# Minibinder side chains against a glycolipid transfer protein domain

The target was a glycolipid transfer protein domain-containing protein from Percomorphaceae.

Target sequence: PGQTFQARKLLQFLRSSLAEDGEDVLLEPYLLSWDQLLNFMESLGTMVSFFSQKTRLLTSLPAQAYRSVRSMVEAELQAGMVSFSRRTDSGCRTLLRLHRSLLWLKLMLEGLSEGPDAEGRFKTSIRCSHVTDAYKVALAPHHPWMLRQAAEIVFLALPDREYFLQLVCVQKQEEATPVLRIIIHTLSVVHTRTQRLLAKYNMLELP

Starting minibinder: SAEERRLVGEAVIYGFPANKDDSLRDQVETFRVMRRALVVLAESEDEELRRAARGVLPEHSEYLRRLEEALAAEEAAQ

Folding the sequences together gives this model.
Amino acid sequence: PGQTFQARKLLQFLRSSLAEDGEDVLLEPYLLSWDQLLNFMESLGTMVSFFSQKTRLLTSLPAQAYRSVRSMVEAELQAGMVSFSRRTDSGCRTLLRLHRSLLWLKLMLEGLSEGPDAEGRFKTSIRCSHVTDAYKVALAPHHPWMLRQAAEIVFLALPDREYFLQLVCVQKQEEATPVLRIIIHTLSVVHTRTQRLLAKYNMLELP
Amino acid sequence: SAEERRLVGEAVIYGFPANKDDSLRDQVETFRVMRRALVVLAESEDEELRRAARGVLPEHSEYLRRLEEALAAEEAAQ
């Protein structure tokens, strides 16, 4: 069951995206890991065509020319494809949007991996609060206030933790925690490297 | 219900990549998807969700209307 999203494949691709130099991120496995994340998001009941369009932009580049994040960033800067004052359709901009979403997913998985406290309560008092808390940190700063209000209500309506555990192909919280810890660690490494690369080129706030 | 779950899922997916620097067309799309979910939640059996959705829906709808007017003006100027 759960053949759409495979935690094992996600982990394999995330690890493969870590270049041996300890600083770079390889785009092909990075985008393959996103394919698994899109499968997870499709299990929320809709097609993820917007993300598919963003990943297609990155995958439509010649693979050898843009083997890694660093090479893509340098090539696009030299080609004048990046603007710091107006929106452009660049691989750098697409990567930034994926990068922000990756933080949301990491934080959401961290909340999912944490069981209830000693009193049987999760860190927040509402169901699916791990999704809402992740949203507040990762995505809300980039959303207009009106969208933020609506999004918080919609995220509260998401299925409960048991449903999310099924989406990661486990039956019980106890089975999920070890798998999630490994995924979260690997996501953190990939996110940190990508963050450092984007910061190095002043790309953390592209329009 | 299955329809509520679908609409909520769509709102999450479309809200997920949204950004305040998005084009007017993208912003309109996001707000339309979000509004459809809010409309369903305004009739939710969950009293807390129902109250919250009903509280936000008027302002959300007005903001969407303004975005749609701005988009129409932008397209007319092309």

All structures and binding outcomes described here were predicted by a computational model, not measured.

## Helix 1, the following loop and their surroundings

The first mutant, F16W, ranked worse than the starting design. In binder helix 1, F16 had nestled among target M41, F51, S101, W104 and L139, whereas the tryptophan mutant could not be placed reliably. This largely hydrophobic pocket probably suited a single ring better than the bulkier indole.

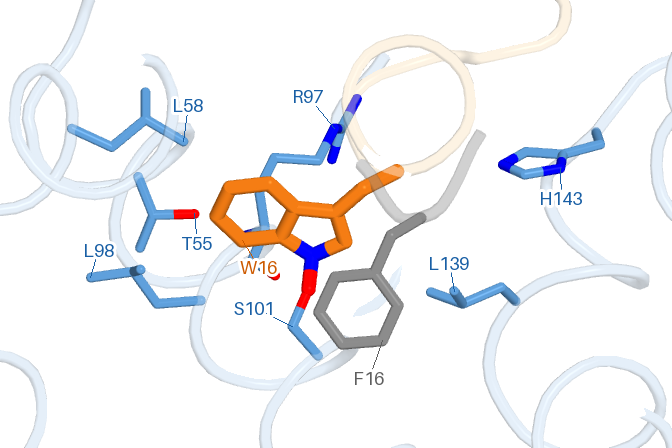
F16W near target R97, L98, S101 and L139, with the old side chain in gray, the new one in orange and target residues in blue. The close-ups each come from a single predicted structure, whose polar contacts are dashed; the text follows the consensus of the predictions, so the two can differ.

D21E left predicted binding about the same. Both acidic residues lay against target P207 from the binder's loop. The glutamate added a backbone hydrogen bond with target R87, which binder S23 now also touched, but these additions brought no clear benefit and the mutation was not kept.

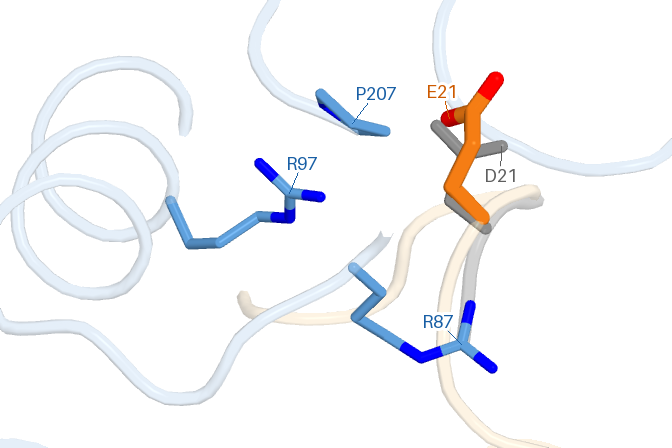
D21E beside target R87, R97 and P207.

A18N+L41F was predicted to be harmless, though no improvement. Binder A18 had rested on target H143 and made a backbone hydrogen bond to it, while asparagine only grazed it. In helix 2, phenylalanine met target V154 and A157 just as leucine had. Opposing effects could have cancelled within the pair, which was set aside.

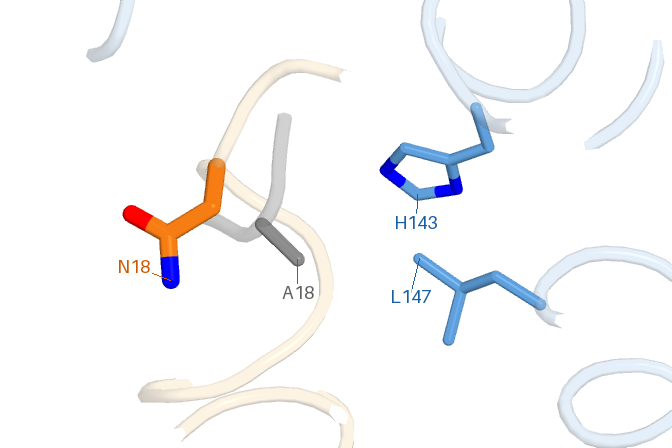
A18N with target H143 and L147.

With E10Q, the design ranked level with the running best, still the starting sequence. The glutamate had only brushed target T46, and the glutamine found no lasting partner, so the charge at this peripheral position seemed to matter little. E10 stayed.

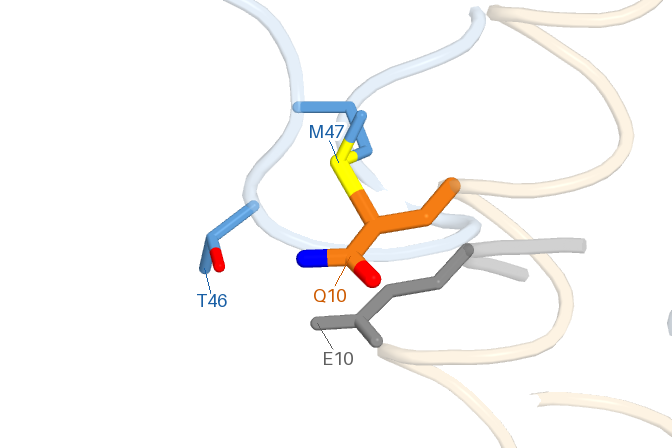
E10Q near target T46 and M47.

## Helices 2 and 3 and the end of the loop

L38Q was predicted to destabilize the complex. The binder's L38, in helix 2, had covered target A150 and I153, and with glutamine there was no dependable binding arrangement. Burying an amide costs it its hydrogen bonds to water, and these nonpolar side chains presumably offered nothing in return.

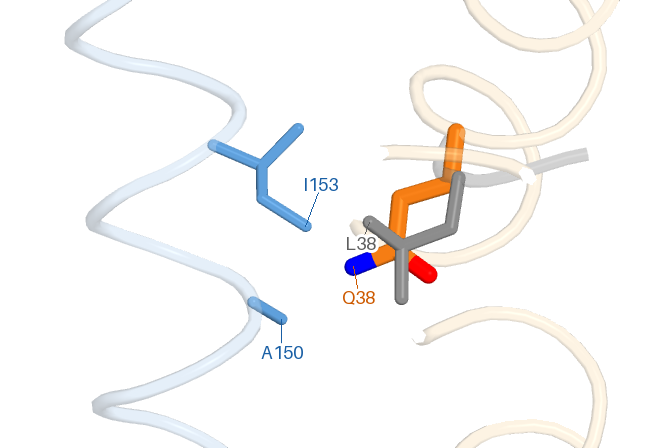
L38Q facing target A150 and I153.

For D22Y, predicted binding was weaker. The loop aspartate had formed a salt bridge with target R93, which a neutral tyrosine cannot do, and the mutant's position on the target became uncertain. Loss of the charge pair was a likely cause, although the ring's bulk could also have contributed.

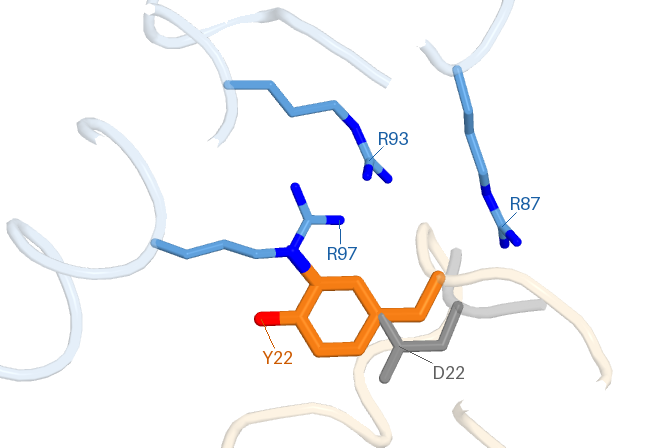
D22Y with target R87, R93 and R97.

The double mutant L41Q+Y63L ranked worse. Binder L41 had lain against target V154 and A157, and Y63, in helix 3, against target M146. No trustworthy complex emerged after the change. A polar group on a nonpolar patch, the loss of an aromatic ring beside methionine, or both could have been responsible.

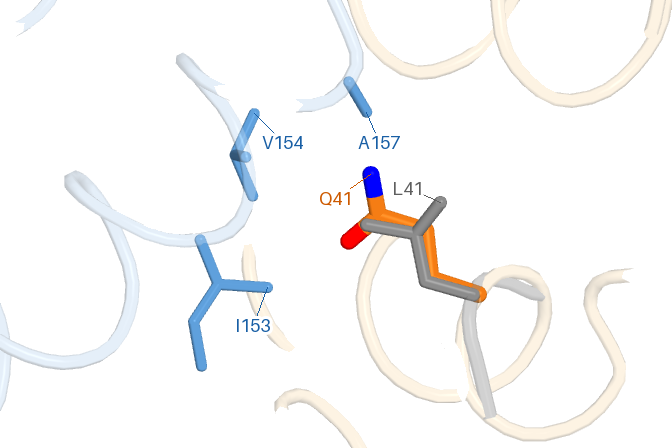
L41Q, with the mutant laid onto the earlier design's pose, near target I153, V154 and A157.

M34W was predicted to be harmful. The flexible methionine in binder helix 2 had fitted among target L147, A150, A151 and V154, while the mutant had no convincing placement. A rigid indole was probably too large for this meeting of two helices. The starting design remained the running best.

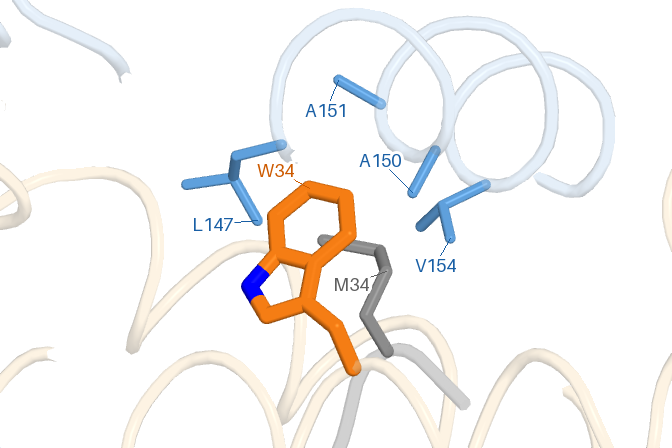
M34W among target L147, A150, A151 and V154.

## The middle of helix 1

V12F made little difference to predicted binding. Valine had touched target F155 and L158, and phenylalanine kept both while reaching target L44 and W104. The site evidently had room for a larger hydrophobic group without rewarding it, and valine was retained.

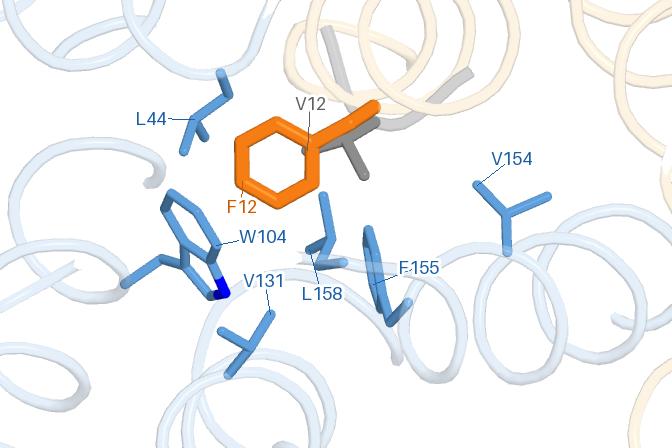
V12F with target L44, W104, F155 and L158.

G9Q+E59N ranked about the same as the running best. Glycine had scarcely reached target L44 and T46, whereas glutamine leaned on target M41 and hydrogen-bonded to its backbone. Binder position 59 touched target M146 either way. Meanwhile, binder I13 and F16 lost contact with M41, and binder G15 lost its backbone hydrogen bond to target H143. Gains and losses may have balanced, and neither mutation was kept.

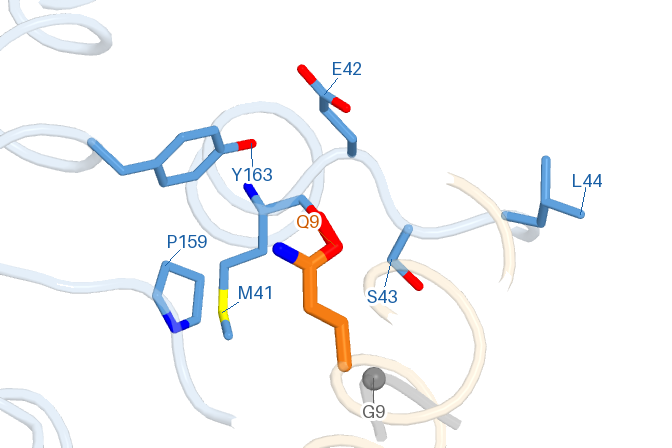
G9Q near target M41, E42, S43 and L44.

## The loop and helix 1 around target H143 and R97

K20Q was predicted to be neutral. Lysine had contacted target H142 and shared a backbone-to-backbone hydrogen bond with it. Glutamine preserved both, touched target H143 and P144, and hydrogen-bonded to the backbone of target P141. The main chain perhaps mattered more here than the side chain, and K20 stayed.

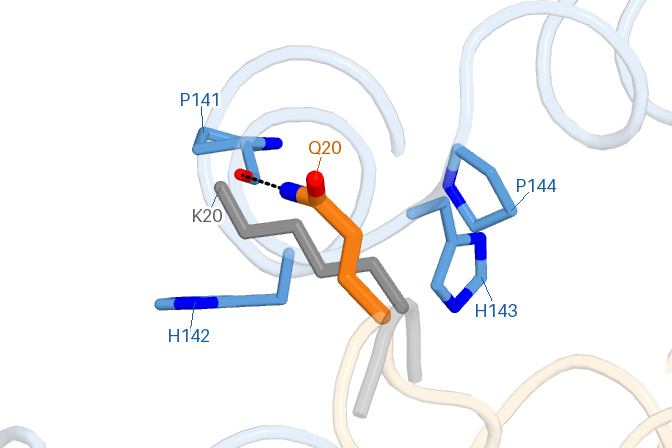
K20Q alongside target P141, H142, H143 and P144.

D21F was predicted to diminish binding. Aspartate had sat against target P207, but with phenylalanine the binder could not be located with confidence. Since glutamate had been tolerated, this position seemed to prefer an acidic or polar group to a hydrophobic ring.

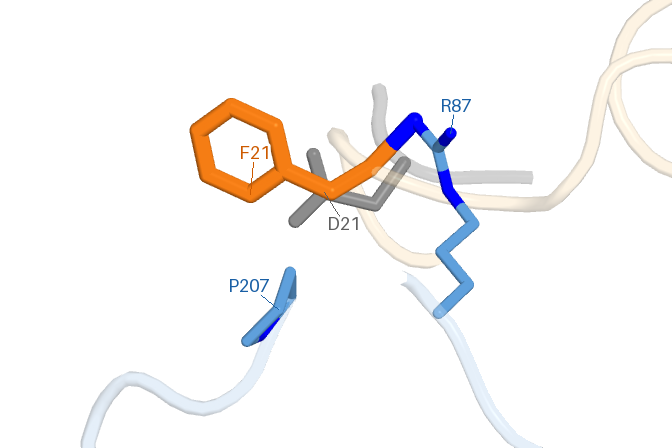
D21F beside target R87 and P207.

With G15L, predicted binding was far stronger. Glycine, near the end of helix 1, had offered only a backbone hydrogen bond to target H143. Leucine kept that bond and settled against target H143, L147, A151 and F155, probably filling a largely nonpolar hollow that glycine had left empty. Elsewhere, binder D26 gained a salt bridge with target K54, while binder V12 and L41 lost contact with target F155 and V154, respectively. This mutant became the running best.

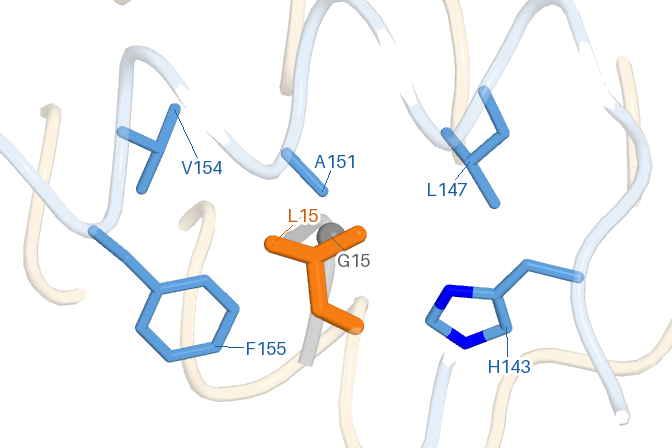
G15L among target H143, L147, A151, V154 and F155.

Made on the G15L background, N19Y ranked far worse. The loop asparagine had rested against target R97, and tyrosine kept that contact while adding target H142. The contacts alone did not explain the drop. One possibility was that a large neutral ring was poorly suited to these polar, positively charged surroundings.

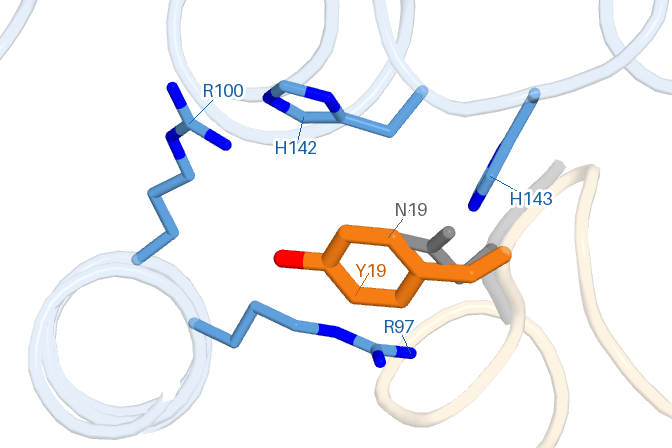
N19Y, with the old binder laid onto the new pose, near target R97, R100, H142 and H143.

N19D, on the same background, was predicted to stabilize the complex. Aspartate stayed against target R97, as asparagine had, and formed salt bridges with target R97 and R100. Because the two side chains are nearly the same size, complementary charge was the likeliest explanation. Binder V12 also picked up contacts with target F155 and L158, and binder F31 with target P144. N19D joined G15L in the running best.

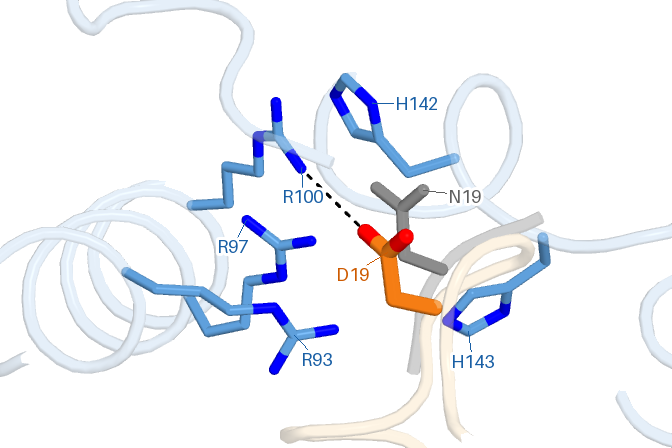
N19D with target R93, R97 and R100.

V8A+P17M was predicted to boost binding over that running best. Alanine kept valine's contacts with target A157 and L158. Proline had touched target F50, F51 and K54, and the longer methionine retained these while extending to target R97 and L98. Contacts also shifted along helix 1: for example, binder R5 gained target P159, while binder A11 lost target V154. The methionine's reach was a plausible source of the gain, but neither mutation was tested alone. Both were carried forward.

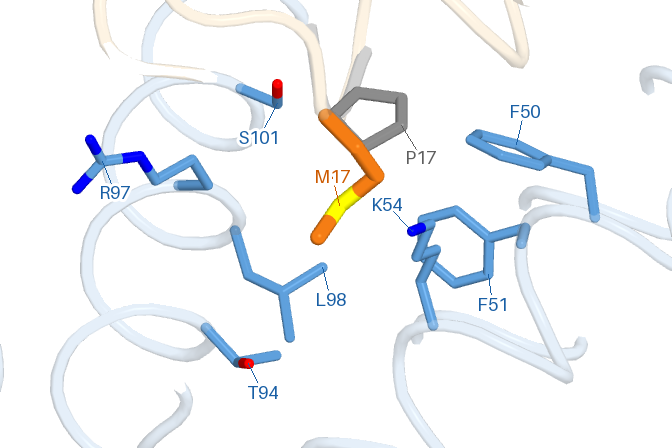
P17M among target F50, F51, K54, R97 and L98.

## The whole interface

The best design overall carried V8A+G15L+P17M+N19D. It ranked far better than the start, and its interface was predicted with confidence.

Final minibinder: SAEERRLAGEAVIYLFMADKDDSLRDQVETFRVMRRALVVLAESEDEELRRAARGVLPEHSEYLRRLEEALAAEEAAQ

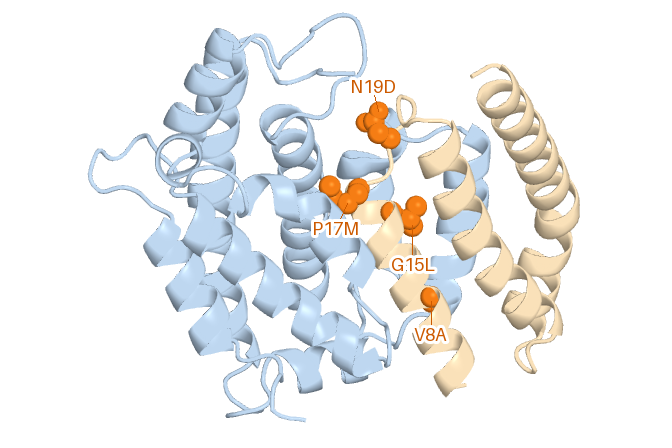
The whole final complex, with the target in pale blue, the binder in pale orange and the side chains that differ from the start as orange spheres.

The predictions favored a hydrophobic face on binder helix 1. Its center was leucine at 15, against target H143, L147, A151 and F155, and phenylalanine at 16, in the pocket lined by target F51, S101 and W104. Methionine at 17 was favored in combination with alanine at 8, and position 12 accepted either valine or phenylalanine.

In the binder's loop, the predictions favored small acidic side chains facing arginines: D19 with target R97 and R100, and D22 with target R93. Position 21 took either aspartate or glutamate, and backbone hydrogen bonds tied binder positions 18 and 20 to target H143 and H142. On helix 2, binder M34, L38 and L41 supplied medium-sized nonpolar side chains for the target surface running from L147 to A157.

The changes to avoid, according to the predictions, were tryptophan at binder positions 16 and 34, aromatic rings at 19, 21 and 22, and glutamine at 38 and possibly 41. Extra contacts alone often brought no benefit. The designs that ranked better placed nonpolar side chains where the target appeared to have room for them, and negative charge beside its arginines.